Editing a minibinder against an archaeal ribonuclease HII

The target is ribonuclease HII from Archaea: MICGVDEAGKGPVIGPMVVAAVLIDNAKQIEGAGFKDSKLLTIQKRRELFDLIKQNYRYAVEIIKPEEIDKYRRKNQLNLLNRKAFEKVIIKLNPNVAYVDAADVNEDRFGMEIKANLTNENDTDVISMHKADSKIPVVAAASIIAKQTRELEIEKLKTQIGDFGSGYPSDERTIKFLKSYFHDNSKWPSGTRKSWKTIERIRPVKKLSDFGD

The starting binder is: NMSLQELILLAAHKYMKAEHIMKELKELEEDGKVSGEEKKKMEAEIAKLSQEVDQLIPLAKKKQKELRAANQ

Predicted complex (target, then binder):
């Protein structure tokens, strides 16, 4: 039994982080056939793949909410939180081999630390690499589960607080939304990672934050 | 003859490969580090992978339907 593991949403200032794993019996090399011209990759294709994967594989998902992310970020332990989520999905699926997309700059250390903390029954072999979701098909499947699960959570959040764009600090729509929301409400919207440097950078004058919601 | 799971994994793999190339191209364009020739080559690879995903998803859905009908 082989699994692939990946994460989505480690960097955003709004929304959850999601770690997902997909389990298969054996990895096989697959060759595709040529087909006629088609258009760009769409969110609809990712959703169709998401549904197909969920319907035809065992999988595990960990959704980590902004409040828990903030707890670990304030202790400089965001990498630990991420690694714990990888461990949880691997333990649930109990594979013989887990291919993980490395969330740490040092991919060897990431894999070794996961292996050292696994408590599942099998002696799981952990293989960590950068860009594993572009190299290993079962990791690509896990990436799709993680990304689409996060997107569904983001869609729910947008219905509650408004359209904040992507939720990433580099997105001007996200920054404008956060500033406007704080101006109007004297508090950050639900789902904001309040520990992010972005929040300190865009926070109004200190007296307002001293009274803050 | 590819199994349902092999079709799904292949489609997922090609999707993520195309997404990685799209992100790489965007970064190179923002930095001014890609020629018009290199850009066309990367766009062609994205289009090829996207086309393969477009073909693989319906095949996987068809096979899923056939397998579920056979198991009923």

Every structure and every effect on binding described here is a computed prediction, not a laboratory measurement.

How does binding shift with the binder edits L4K, A12I and I57R? It is predicted to drop sharply. The original residues meet target N56, A140/A141 and K45/E48/L49, respectively. The variant cannot be placed reliably on the target, so contacts cannot explain the loss. The starting design remains the current lead.

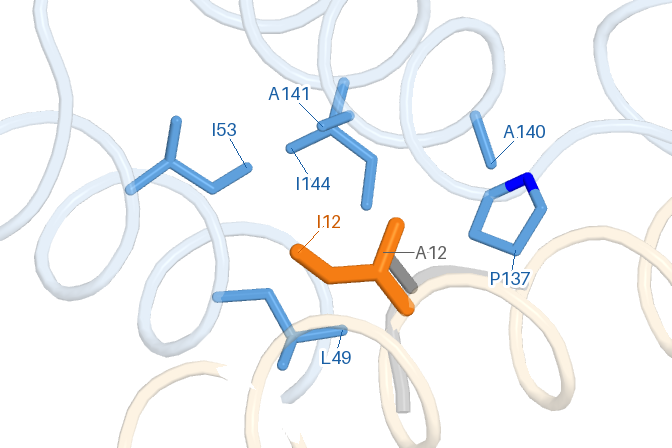
A12I near target L49, I53, A140 and A141, with the old side chain gray, the new one orange and target residues blue. In every panel, a dashed line is a polar contact in that particular model; a bond that most other predictions lack is treated as absent in the text.

Would a variant with L10Y, H13N and D54I beat the current lead? Probably not; they are predicted to be about even. Binder Y10 adds hydrogen bonds to the backbone of target E31 and G32, while binder N13 touches less of the target and I54 gives up the salt bridge to target K45. Gains and losses may cancel, and the edits are dropped.

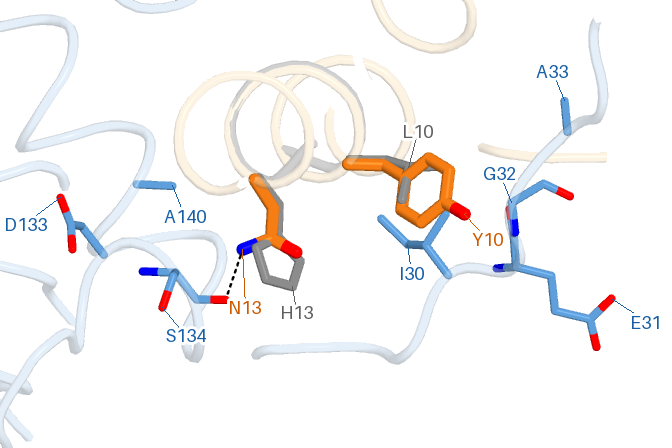
H13N and L10Y with target I30, E31, G32 and S134.

Is H13L worth making? Probably, yes: a gain in binding is predicted. Leucine loses histidine's hydrogen bond to the backbone of target S134, but still rests against S134, K135 and P137 and now reaches A140. Nonpolar contact with proline and alanine seems to outweigh that bond. This variant becomes the current lead.

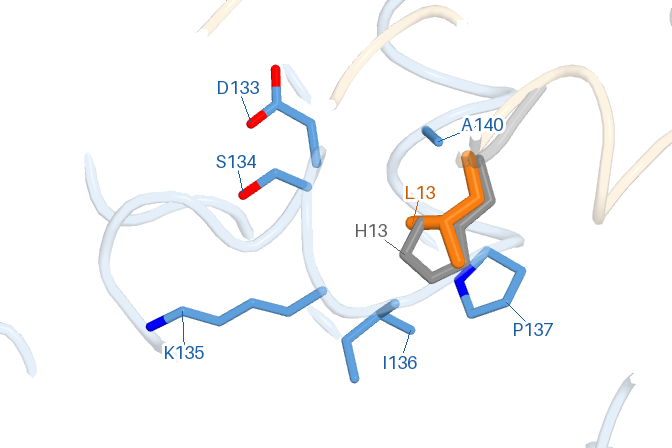
H13L with target S134, K135, P137 and A140.

What effect does Q64N have? Essentially none on predicted binding. The shorter amide, on the binder's second helix, keeps its hydrogen bond to target Q55, adds one to N56 and touches L52. These extra contacts bring no evident benefit, and the edit is not kept.

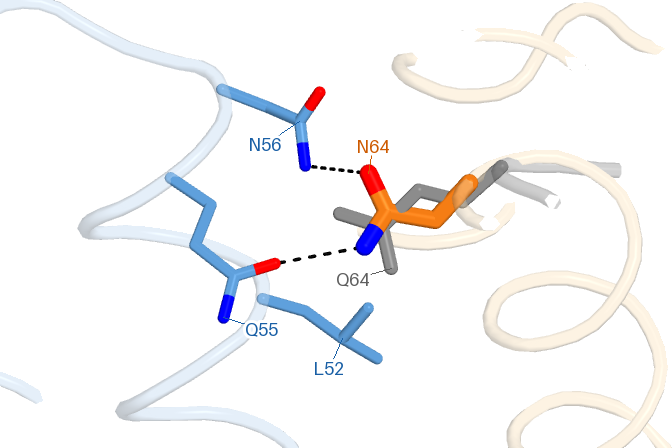
Q64N with target L52, Q55 and N56.

Which way, if any, does binding move with A11G, I21T and Q51G? It is predicted to move upward. Binder position 11 still only grazes target L49, position 21 makes no lasting contact, and G51 loses a hydrogen bond to the backbone of target K36. Elsewhere, binder Y15 and K17 gain hydrogen bonds to the target backbone at T42 and S134. Smaller side chains may let the helices settle differently, though no single edit can be credited. All three join the current lead.

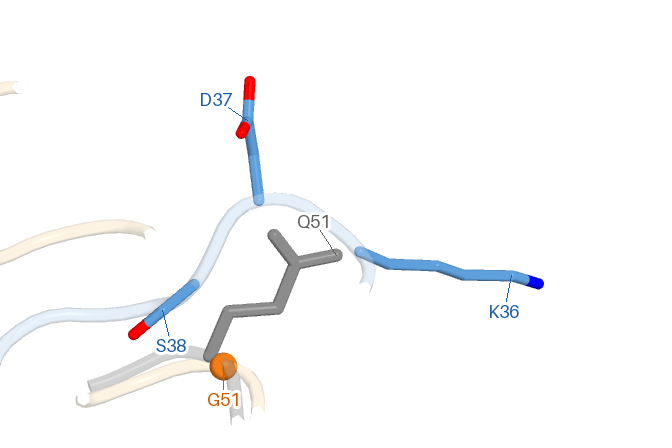
Q51G with target K36, D37 and S38.

If built, would I57N outdo the current lead? Probably not; it is expected to fall short. Isoleucine lies across target K45, E48 and L49, whereas asparagine hydrogen-bonds to the first two and still touches the third. Polar groups must shed water to bind, so the new bonds may not repay the lost hydrophobic cover. Isoleucine stays.

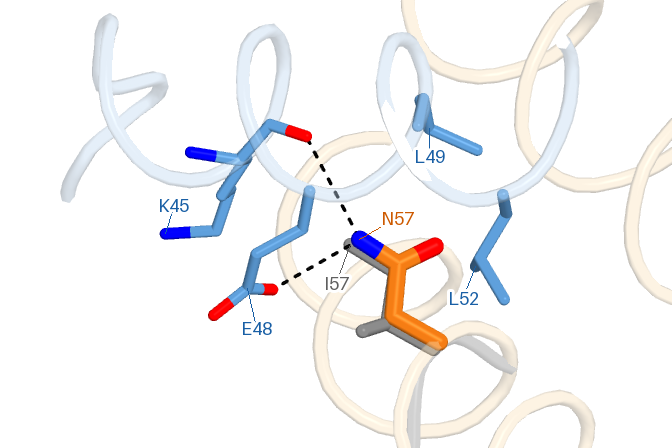
I57N with target K45, E48 and L49.

Are E6Y, I8V and L13W worth adopting? Probably not; binding is predicted to fall. Binder Y6 gains a hydrogen bond to the backbone of target E31, but the shorter V8 no longer reaches target N56. Tryptophan trades target K135 and A140 for I30 and a hydrogen bond to S134, and may be too bulky for leucine's niche.

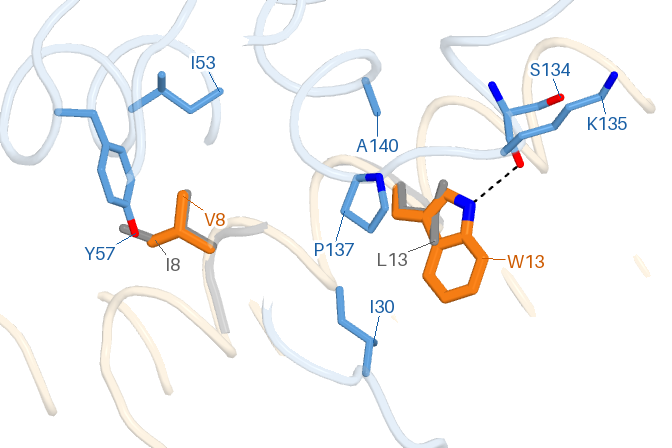
L13W and I8V with target I30, I53, Y57, S134 and P137.

What do L9R, S50F and I57M do to binding? The predicted effect is strongly unfavourable. Arginine hydrogen-bonds to target Y57 but brings a charge among nonpolar I24, P137 and V138. Phenylalanine forfeits serine's hydrogen bonds to target S38, K39 and K45, and methionine loses touch with target K45. Any of these could contribute.

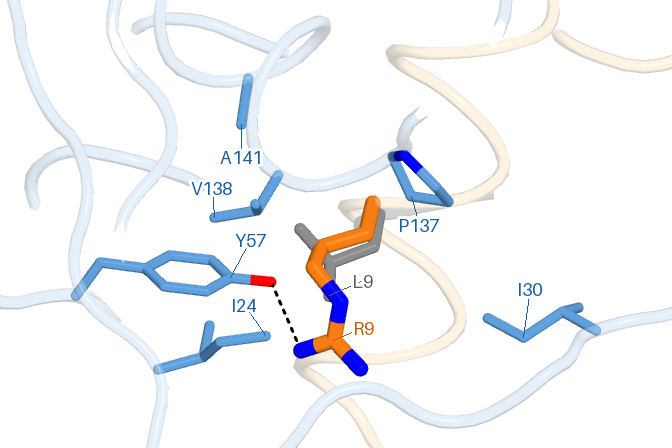
L9R with target I24, Y57, P137 and V138.

Does binding shift with G11W, H20Y and K61I? It is predicted to shift far downward. Tryptophan presses against target E48, L49 and L52, while binder Y15 loses its contacts with target L49 and T42, which suggests crowding. Binder Y20 leaves target D133 and S134 for K131, and binder I61 cannot keep the salt bridge to target E48.

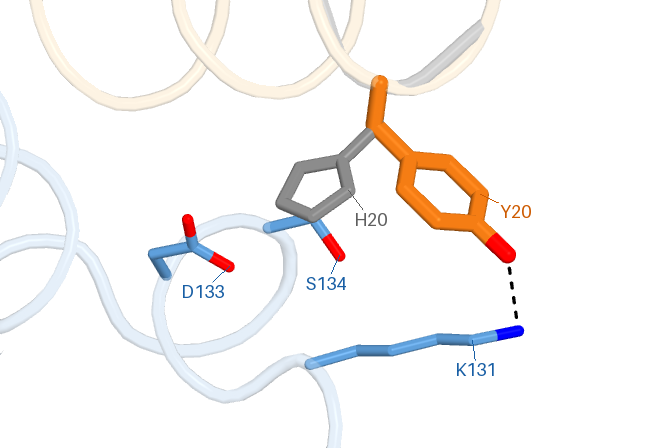
H20Y with target K131, D133 and S134.

Would Q5M, K17M and H20N together beat the current lead? Most likely, yes, with stronger binding predicted. Binder M5 adds contact with target N56 while holding on to Y57. Binder M17 stays against target S134 without lysine's hydrogen bond, and the new asparagine bonds to both target D133 and S134. A compact amide plausibly suits that polar patch, but the edits are not tested separately. All three enter the current lead.

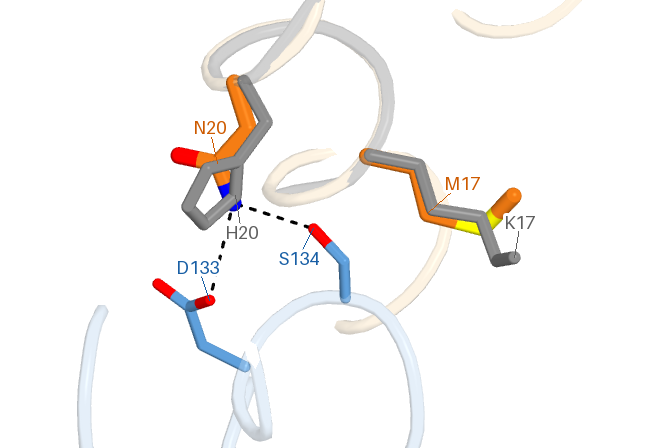
H20N and K17M with target D133 and S134.

Is there anything to gain from M5L, A12I and K61N? Probably not; predicted binding falls steeply. Isoleucine reaches beyond target A140 and A141 to L49, I53 and I144, yet binder I8, L9 and L13 each lose contact with a target residue, as if the added bulk props the helix away. Binder L5 also lets go of target N56, and binder N61 lacks lysine's salt bridge.

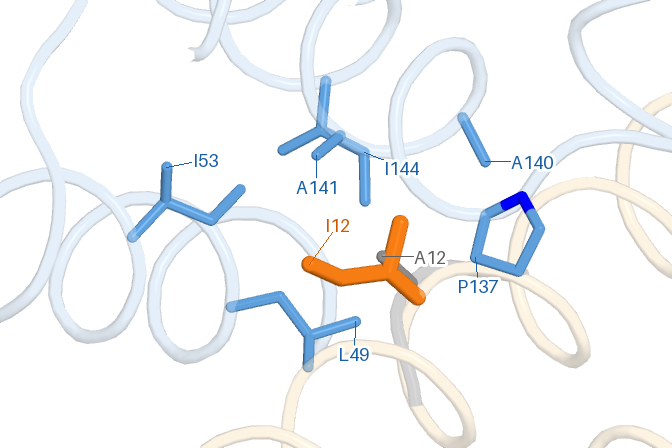
A12I with target L49, I53, A140, A141 and I144.

How do G11S, M17K and Q64S affect binding? Unfavourably: modelled binding weakens. Binder S11 meets target L49 more fully and binder K17 still touches target S134, but binder S64 loses the hydrogen bond to target Q55. Binder M5 and S50 also lose interactions, so the cost may be spread out.

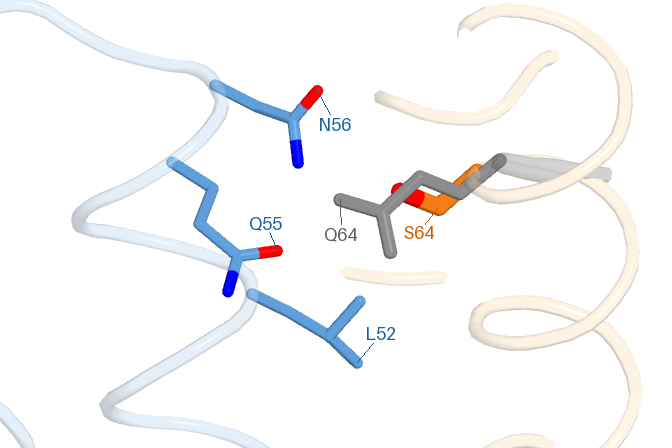
Q64S with target L52, Q55 and N56.

Where does binding go with L13A, A47I and Q64R? A long way down, by prediction. Of leucine's target partners, alanine retains only P137, consistent with this spot needing a larger side chain. Binder I47 loses the main-chain hydrogen bond with target S38, and arginine only skims target Q55 and N56.

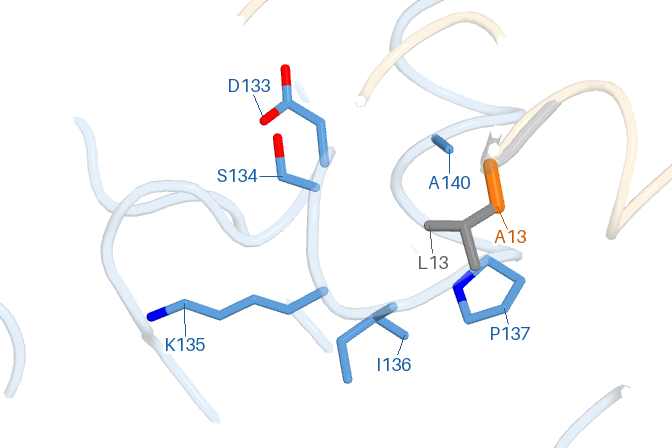
L13A with target S134, K135, P137 and A140.

Would K61I alone surpass the current lead? Probably not; the two are expected to bind similarly. The salt bridge to target E48 disappears, but isoleucine stays against target L52, joined by binder A60. The bridge looks dispensable, which points toward G11W or H20Y in the earlier variant containing K61I. The current lead keeps lysine.

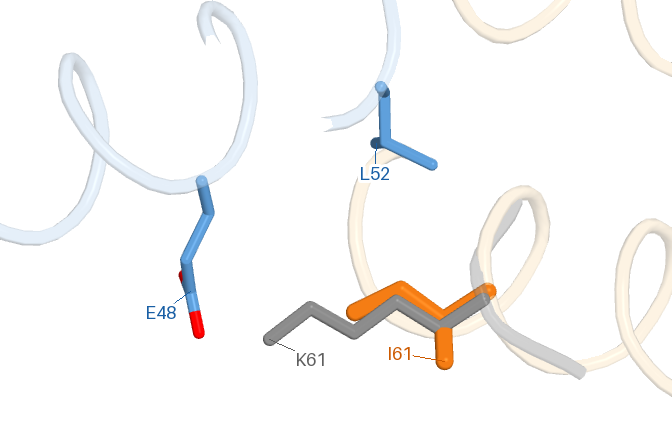
K61I with target E48 and L52.

Do L4T, M16H and S50E pay off? Probably not; a large loss of binding is predicted. Binder position 4 remains peripheral. Histidine keeps methionine's partners and adds hydrogen bonds, but sets a polar ring against target A140 and I144. Glutamate moves from target S38 and K45 to L40 and L41, while binder A47 loses its main-chain bond to target S38. Either disturbance could be costly.

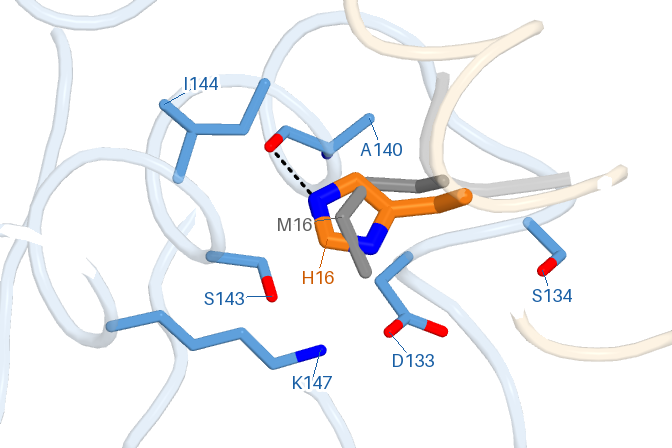
M16H with target D133, A140, I144 and K147.

What is the effect of L10A, D54E and I57M? Binding is expected to suffer. Binder A10 still touches target I30. Glutamate preserves the salt bridge to target K45 but not the hydrogen bond to S38, and methionine slides from target K45 toward L52. Shape and reach may matter here even when chemistry is conserved.

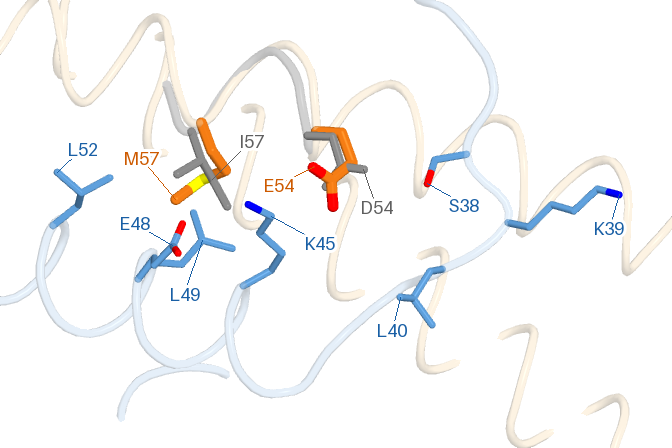
I57M and D54E with target S38, K45, E48, L49 and L52.

How does binding respond to L9N, G51Y and Q55L? It is predicted to weaken greatly. Asparagine hydrogen-bonds to target Y57 but no longer reaches I24, again putting a polar group in a greasy patch. Binder L55 still meets target F35. Tyrosine leans on target F35, K36 and S38, perhaps displacing that loop, since binder A47 loses its bond there.

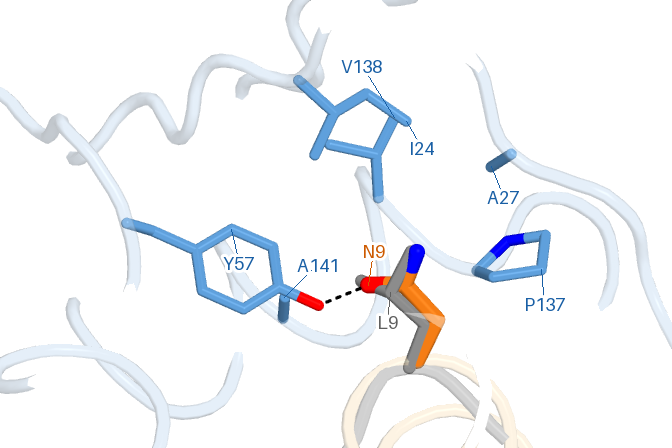
L9N with target I24, Y57 and P137.

Would Q55N improve on the current lead? Probably not; predicted binding is about level. Either amide rests against target F35, so the difference in length seems unimportant, and the edit is not carried forward.

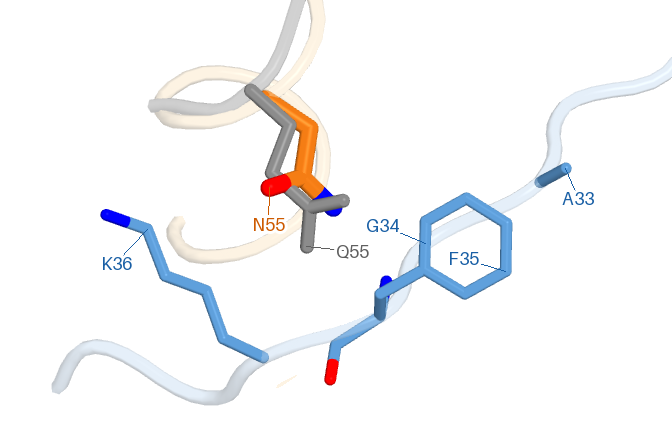
Binder edit Q55N with target G34, F35 and K36.

The best design overall carries Q5M, A11G, H13L, K17M, H20N, I21T and Q51G, and is predicted to bind far better than the start. Its sequence is: NMSLMELILLGALKYMMAENTMKELKELEEDGKVSGEEKKKMEAEIAKLSGEVDQLIPLAKKKQKELRAANQ

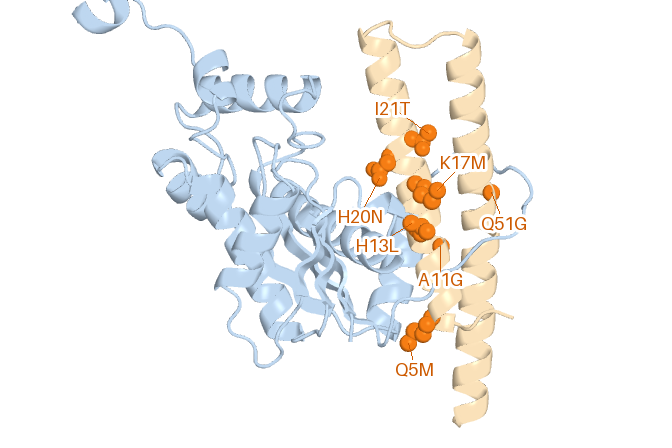
The final complex, with the target pale blue, the binder pale orange and side chains that differ from the start as orange spheres.

Against this target, the predictions favour a first helix with a closely fitted, largely nonpolar face. Binder M5, I8 and L9 gather around target Y57, binder A12, L13 and M16 cover the target surface from P137 to I144, and binder Y15 spans target L41 to L49. Leucine at binder position 13 is the only gain isolated by a single edit. Grouped edits suggest, less firmly, very small residues at binder positions 11, 12 and 51, and a compact amide at 20 facing target D133 and S134.

On the second helix, the predictions favour hydrophobic isoleucine at 57, with short A47, S50 and D54 holding target S38 and K45. Either amide serves at binder positions 55 and 64, and the charge at 61 appears optional. They argue against asparagine at 57 and, with the uncertainty of combined edits, against polar residues at 9 and 16 or bulk at 11, 12, 47, 50 and 51. Extra hydrogen bonds alone are a poor guide to predicted binding, especially when they come at the expense of a good nonpolar fit.